User: The target is regulatory protein zeste from Portunus trituberculatus: MITEVLVELVKEHFDVLNDKSTKFYALNKKAQAWQEIAGKFCDSTGHLKTPLQLHKIWENIKASRLATLKRPAAVGPLE

The starting antibody Fv, numbered sequentially along its heavy (HC) and light (LC) chains, is: VH: EVQLQQSGPELVKPGASVKISCKTSGYTSTDYNMYWVKQSLGKSLEWIGGNIGDGIYTTYKQFFKGKATLTVDKSSSTAYMELRSLTSEDSAVYYCARTLNPKVYPAAFWGQGTSVTVSS VL: DIVMTQSQKFMSTSVGDRVSVTCKSSQNVENDLAWYQQKPGQSPKALIYSASNRYSGVPDHFTGSGSGTDFTLTISNVQSADLAEYFCQQLYDPPATFGGGTKLEIK

Modelled complex:
Amino acid sequence: MITEVLVELVKEHFDVLNDKSTKFYALNKKAQAWQEIAGKFCDSTGHLKTPLQLHKIWENIKASRLATLKRPAAVGPLE
Amino acid sequence: EVQLQQSGPELVKPGASVKISCKTSGYTSTDYNMYWVKQSLGKSLEWIGGNIGDGIYTTYKQFFKGKATLTVDKSSSTAYMELRSLTSEDSAVYYCARTLNPKVYPAAFWGQGTSVTVSS
Amino acid sequence: DIVMTQSQKFMSTSVGDRVSVTCKSSQNVENDLAWYQQKPGQSPKALIYSASNRYSGVPDHFTGSGSGTDFTLTISNVQSADLAEYFCQQLYDPPATFGGGTKLEIK
Repeated sequence: MITEVLVELVKEHFDVLNDKSTKFYALNKKAQAWQEIAGKFCDSTGHLKTPLQLHKIWENIKASRLATLKRPAAVGPLE
Repeated sequence: EVQLQQSGPELVKPGASVKISCKTSGYTSTDYNMYWVKQSLGKSLEWIGGNIGDGIYTTYKQFFKGKATLTVDKSSSTAYMELRSLTSEDSAVYYCARTLNPKVYPAAFWGQGTSVTVSS
Repeated sequence: DIVMTQSQKFMSTSVGDRVSVTCKSSQNVENDLAWYQQKPGQSPKALIYSASNRYSGVPDHFTGSGSGTDFTLTISNVQSADLAEYFCQQLYDPPATFGGGTKLEIK
């Protein structure tokens, strides 16, 4: 349930988070998206997580889903 | 008023590591970027890297990958740069720099600088 | 990496003169260009952001202009307090590289 909330929030911001640009503008937009996700996550679940914590949780979810669903076509975010 | 206070001068031997701190006071937002700059004696400013969005993303100039590690401790409003495997070429003044406006990324605020001297 | 070139390393001028410090980028950086002043023994101080916007408290005799690859910092009516080194920086694409600096000397 909590994991599902995060997945849906990431989907809402996917265009920004999946942008492959390395420019400062794109990096700042991604960071802003994680700030928004953290606020909505707290509002929806009552759990207070930082944007950095949620980003790390999302990376773990992607790794777990890759192990289950073979290789997806999507590429990982900037790391 | 926003101020960036850096840790004091370091005199160290080759091969050692140092960790420079940069504490932000007068403002507690974590939405802004912090970057680090090297200035060797008589030389230009050299961008080392930056923490984007309170460290959600970290980017480095290629030369400094493996030399510098940039971290943020949100609870203390303090950013850190660790420099490893020091040589005399690392002797410089190091600055932290920050903007408080998430729409504007040039550094509006600079720390006072931290002198690192690597003696043989 | 985007290379920022300040072709004049030294400039000499007199109080009351107008001087122009130039900065050229190796790639289009749009208007993501900042200017800094560094006085001897001090930290850099931000003057201009987004190529032409002054930071609060910066005297209006500093004017930034240009876009794309060619940028200019103009100092009109130079004063003795303007003795400093001036650096440009692009903030378009990491690494956020600086120009080599232009040292302004006052006769």

Expert: All structures and binding effects here are computed rather than measured, and may be mistaken.

User: The first step is HC Ser29Tyr + HC Tyr105Phe + LC Leu91Asn. Neither HC residue has a steady contact, and LC Leu91 grazes target Phe24. Does this variant hold on more tightly?

Expert: Seemingly not; its predicted grip loosens greatly, so the start remains the baseline. No reliable pose emerges, so contacts cannot explain why.

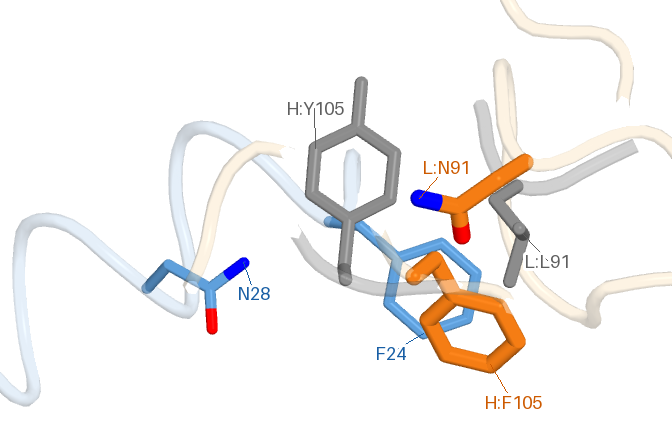
LC Leu91Asn + HC Tyr105Phe overlaid on the earlier pose near target Phe24 and Asn28, with old side chains gray, new ones orange and target residues blue. In every panel, a dashed line is a polar contact in that particular model; some don't hold up in repeat predictions, and the text doesn't count them.

User: Is HC Pro102Leu + LC Pro94Gln a gain, a loss or neutral? HC Pro102 brushes target Gln32, while LC Pro94 rests against target Lys23 and Phe24.

Expert: A predicted gain, and the new baseline. In CDR-H3, HC Leu102 lies along the target helix at Ala31, Gln32 and Gln35, its backbone hydrogen-bonding to Gln32. LC Gln94 keeps target Phe24 and bonds to Thr22's backbone. Leucine's reach and glutamine's polar tip may both help.

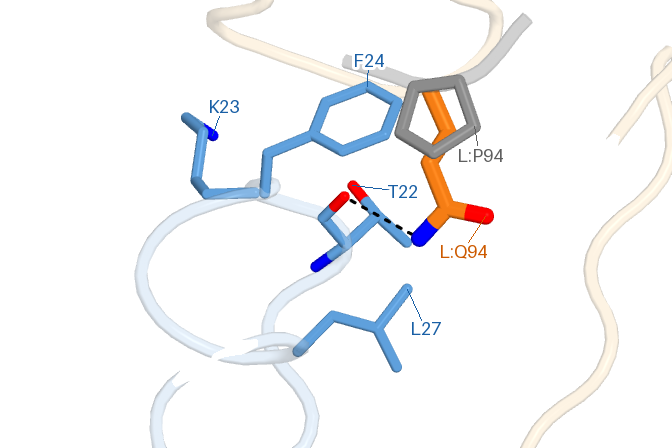
LC Pro94Gln beside target Thr22, Lys23 and Phe24.

User: Does HC Asp54Pro + HC Leu102Pro improve binding? HC Asp54 hydrogen-bonds to target Leu52's backbone, and HC Leu102 covers that helix.

Expert: No, a large predicted regression, so the baseline stays. HC Pro54 only skims the target, and HC Pro102 has just a backbone bond to target Asn28. Proline's compact ring probably replaces neither the polar anchor nor the helix packing.

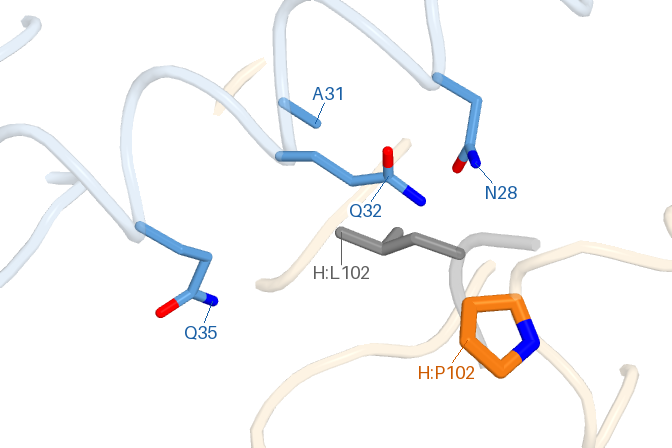
HC Leu102Pro near target Asn28, Ala31, Gln32 and Gln35.

User: Does HC Tyr57Ile + HC Leu102Tyr grip more tightly? Besides the helix-covering leucine, it replaces a CDR-H2 tyrosine that touches target Leu27, Lys30 and Trp34, hydrogen-bonding to the last.

Expert: Seemingly not; the modelled grip loosens. HC Ile57 loses target Trp34, and HC Tyr102 touches only target Gln32. Isoleucine lacks the hydroxyl, and a flat ring may fit the helix less well.

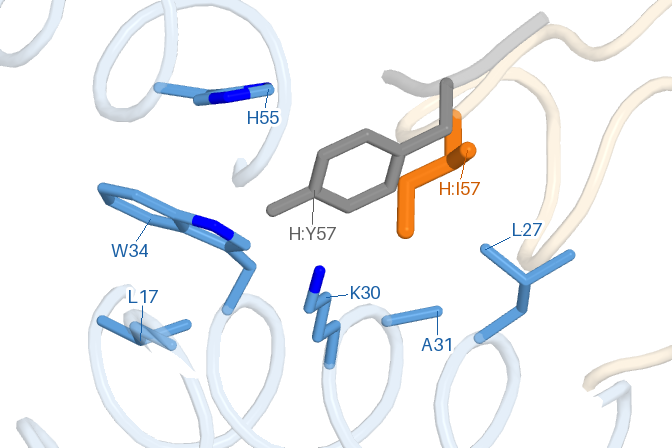
HC Tyr57Ile among target Leu27, Lys30 and Trp34.

User: Label HC Tyr35Ala + HC Ile52Phe + LC Asp93Ser as gain, loss or neutral. The HC residues touch target Phe24 and Leu27, respectively. LC Asp93 hydrogen-bonds to target Thr22 and forms a salt bridge with Lys23.

Expert: A large predicted loss. HC Phe52 reaches both target Phe24 and Leu27, but HC Ala35 loses contact, and LC Ser93 bonds only to target Thr22. Losing the tyrosine ring and the charge pair likely hurts, as may reduced helix contact by HC Leu102.

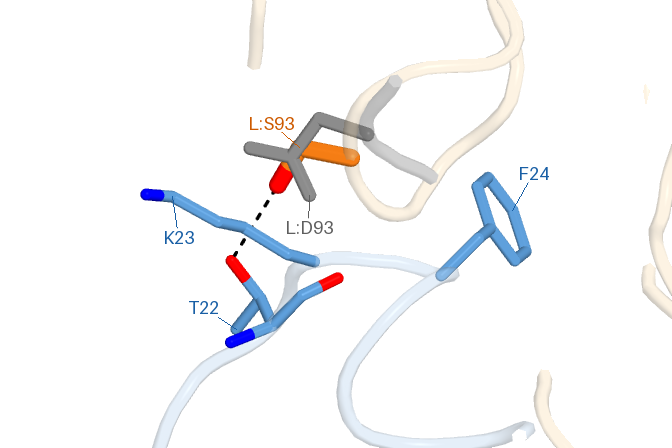
LC Asp93Ser beside target Thr22 and Lys23.

User: Is HC Tyr35Met + HC Thr59Ile + HC Leu102Val an improvement? The old residues meet target Phe24, Leu27 and the helix around Gln32, respectively.

Expert: No, a computed regression. HC Ile59 adds target Phe24, but HC Met35 lets it go, and HC Val102 merely grazes target Asn28. Valine may be too short to span the helix face.

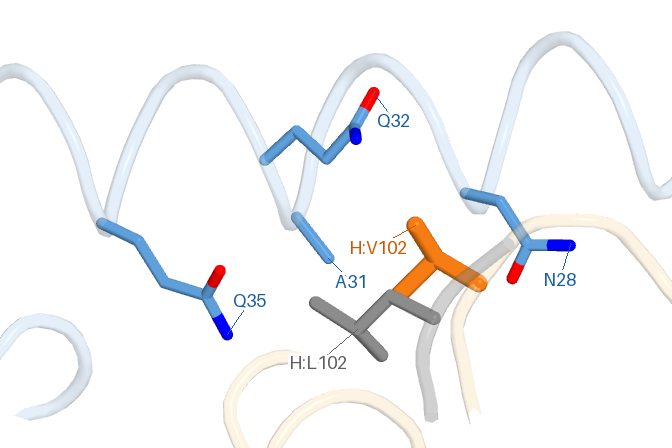
HC Leu102Val near target Asn28 and Gln32.

User: Does HC Asn33Tyr + HC Ile52Phe + HC Tyr57Leu hold tighter? HC Asn33 hydrogen-bonds to target Asn28, HC Ile52 touches target Leu27, and HC Tyr57 bonds to target Trp34.

Expert: Seemingly not; the predicted hold weakens. All three replacements contact target Leu27, but both hydrogen bonds vanish. Hydrophobic packing apparently does not compensate.

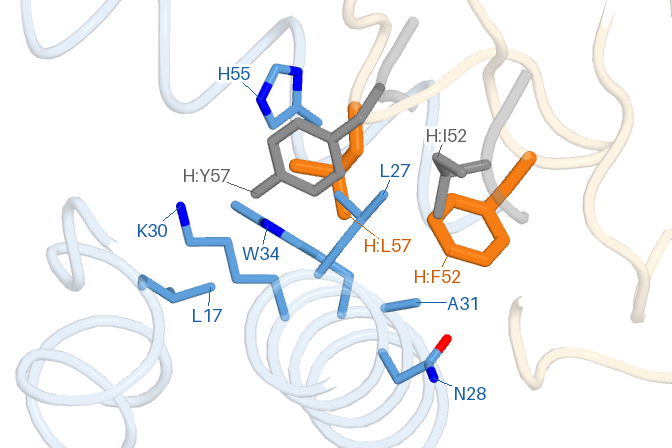
HC Tyr57Leu + HC Ile52Phe around target Leu27, Ala31 and Trp34.

User: Gain, loss or neutral for HC Thr30Ala + HC Tyr35Arg? In CDR-H1, the threonine skims target Gln35 and the tyrosine meets target Phe24.

Expert: A predicted loss. Neither replacement makes steady contact, and HC Leu102 loses some helix contacts. Charged arginine probably suits the aromatic neighbor poorly.

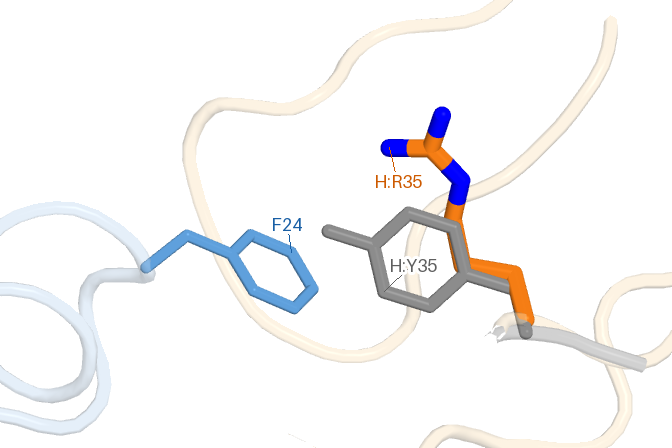
HC Tyr35Arg beside target Phe24.

User: Does HC Tyr35Phe + HC Ile56Leu + LC Leu91Met improve binding? HC Tyr35 and LC Leu91 touch target Phe24, and HC Ile56 nestles against target Trp34, Pro51, Leu52 and His55.

Expert: No; predicted binding is neither better nor worse, and the baseline stands. Those contacts persist, and HC Leu56 adds target Ala31 and a backbone bond to target His55. The conservative swaps seem to preserve the fit, suggesting HC Tyr35's ring matters more than its hydroxyl.

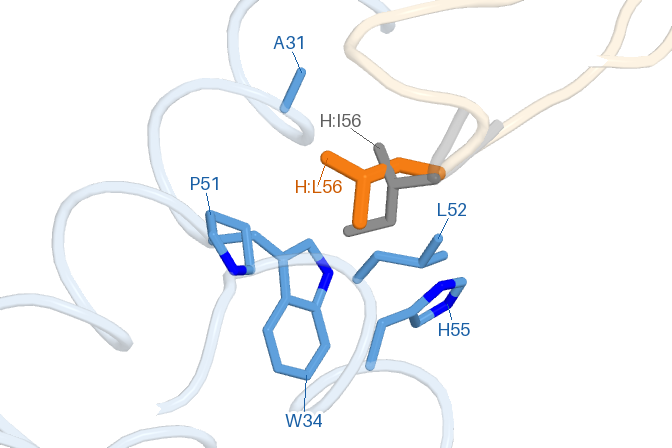
HC Ile56Leu among target Trp34, Pro51, Leu52 and His55.

User: Does HC Tyr105Phe + HC Ala107Pro + LC Leu91Trp grip more tightly? HC Tyr105 now touches target Phe24, Tyr25 and Asn28, HC Ala107 has no steady contact, and LC Leu91 meets target Phe24.

Expert: Seemingly yes; the predicted grip tightens, making this the baseline. These positions keep the same partners, while HC Leu102 gains a backbone bond to target Asn28 and LC Asp93 bonds to target Lys23's backbone. Tryptophan may cover target Phe24 more fully, and proline may stiffen CDR-H3, but no mutation is isolated.

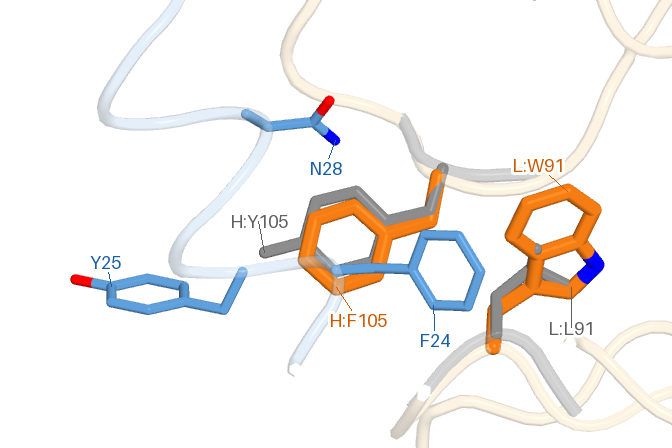
HC Tyr105Phe + LC Leu91Trp around target Phe24, Tyr25 and Asn28.

User: How would you label HC Lys103Asn + LC Asp93Gln? HC Lys103 brushes target Asn28 and Gln32, while LC Asp93 hydrogen-bonds to target Thr22 and Lys23.

Expert: A predicted loss. HC Asn103 gains a bond to target Gln32, but LC Gln93 only leans on target Thr22. The short, charged aspartate probably suits this polar target loop better.

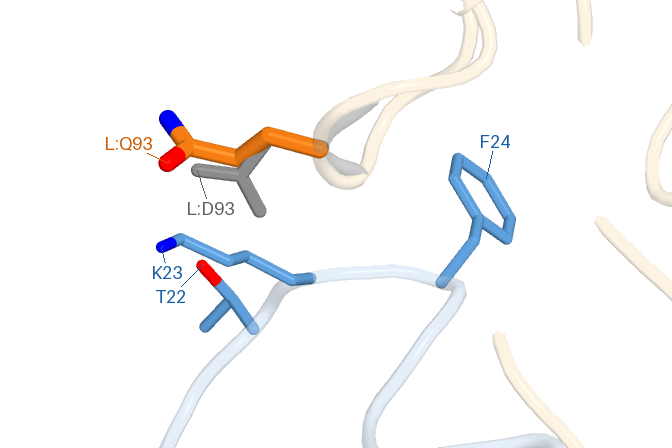
LC Asp93Gln beside target Thr22 and Lys23.

User: Is HC Leu102Pro + LC Trp91Asn + LC Gln94Leu an improvement? HC Leu102 covers the helix, both LC residues touch target Phe24, and the glutamine bonds to target Thr22.

Expert: No, a large predicted regression. HC Pro102 and LC Asn91 hardly reach the target, though LC Leu94 contacts target Thr22 and Phe24. Shrinking two hydrophobic contacts at once is the likely cost.

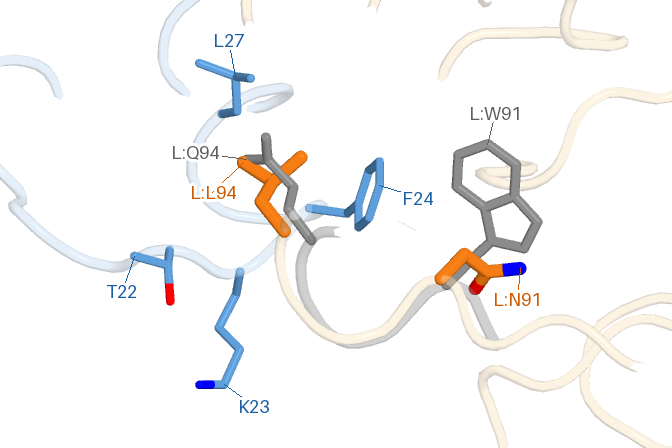
LC Gln94Leu + LC Trp91Asn near target Thr22 and Phe24.

User: Does HC Leu102Pro + HC Lys103Asn + LC Gln94Pro hold tighter? The leucine lies against target Gln32, the lysine grazes it, and the glutamine bonds to target Thr22.

Expert: Seemingly not; the computed grip loosens. HC Asn103 again bonds to target Gln32, but HC Pro102 only skims the helix, and LC Pro94 touches target Lys23 and Phe24 without the Thr22 bond. Restoring both prolines appears to undo the benefit of replacing them.

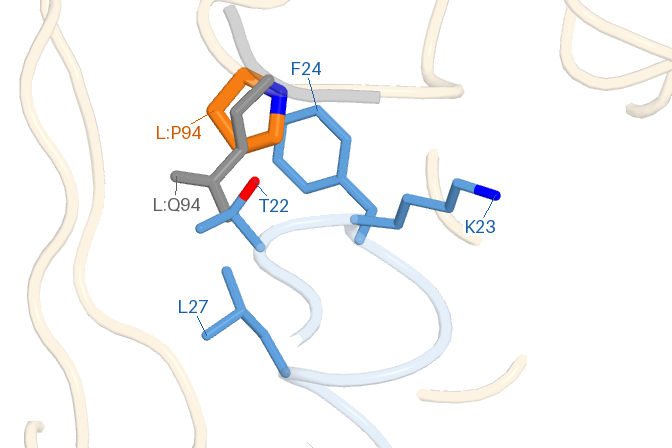
LC Gln94Pro beside target Thr22, Lys23 and Phe24.

User: Gain, loss or neutral for HC Phe105Tyr + LC Trp91Leu + LC Gln94Met? All three old residues touch target Phe24, with the glutamine also bonding to target Thr22.

Expert: A large predicted loss. The two reverted residues keep their partners, while LC Met94 trades the bond for contact with target Leu27. Bonds to the backbones of target Lys23 and Leu52 also disappear. Fewer polar anchors and looser coverage of target Phe24 may both contribute.

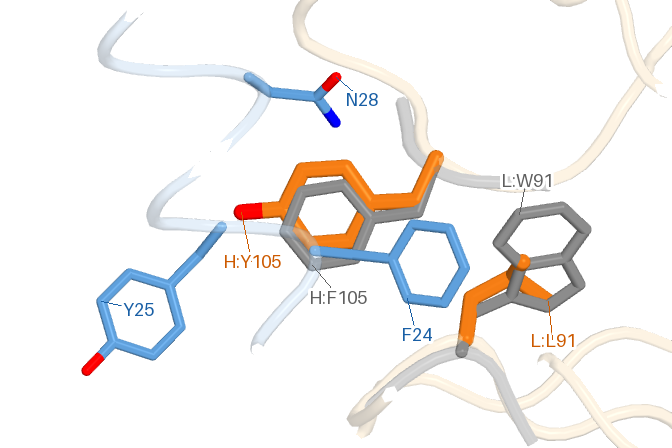
HC Phe105Tyr + LC Trp91Leu around target Phe24, Tyr25 and Asn28.

User: Does HC Ile56Val + HC Leu102Ile + HC Phe105Ile improve binding? The old residues contact, in order, the target's Trp34 patch, its helix around Gln32, and its Phe24, Tyr25 and Asn28.

Expert: No; predicted binding is about the same, so the baseline stays. HC Val56 and HC Ile102 retain their packing partners, while HC Ile105 drops only target Tyr25. These sites seem to tolerate some change in hydrophobic shape.

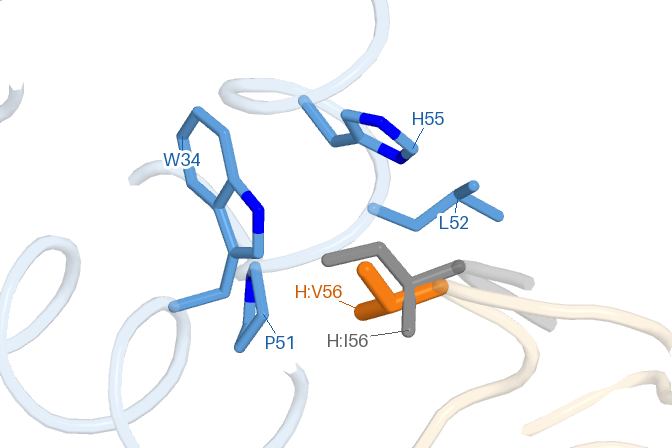
HC Ile56Val among target Trp34, Pro51, Leu52 and His55.

User: Which design is best overall?

Expert: It carries HC Pro102Leu + HC Tyr105Phe + HC Ala107Pro + LC Leu91Trp + LC Pro94Gln and is predicted to bind far better than the start, with a confidently modelled interface.

Its sequence is: VH: EVQLQQSGPELVKPGASVKISCKTSGYTSTDYNMYWVKQSLGKSLEWIGGNIGDGIYTTYKQFFKGKATLTVDKSSSTAYMELRSLTSEDSAVYYCARTLNLKVFPPAFWGQGTSVTVSS VL: DIVMTQSQKFMSTSVGDRVSVTCKSSQNVENDLAWYQQKPGQSPKALIYSASNRYSGVPDHFTGSGSGTDFTLTISNVQSADLAEYFCQQWYDQPATFGGGTKLEIK

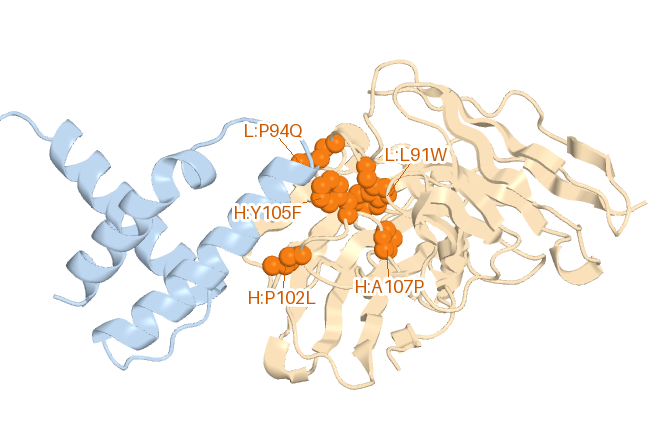
The final complex, with the target pale blue, the binder pale orange and side chains that differ from the start as orange spheres.

User: What does this target want from a binder?

Expert: The predictions favor surrounding target Phe24 with aromatic and hydrophobic side chains: HC Tyr35, HC Trp47, HC Phe105, LC Trp91 and LC Ala96. The adjoining target Thr22 and Lys23 suit polar partners, LC Asp93 and LC Gln94, alongside packing by LC Tyr92.

Along the target helices, they favor leucine or isoleucine at HC 102, an aliphatic residue at HC 56, and hydrogen bonds from HC Asp31, HC Asn33, HC Asp54 and HC Tyr57.

They disfavor proline, valine or tyrosine at HC 102, nonaromatic residues at HC 35 or HC 57, asparagine at LC 91, and replacing LC Asp93 or LC Gln94. Because every step combines mutations, each of these preferences is an inference.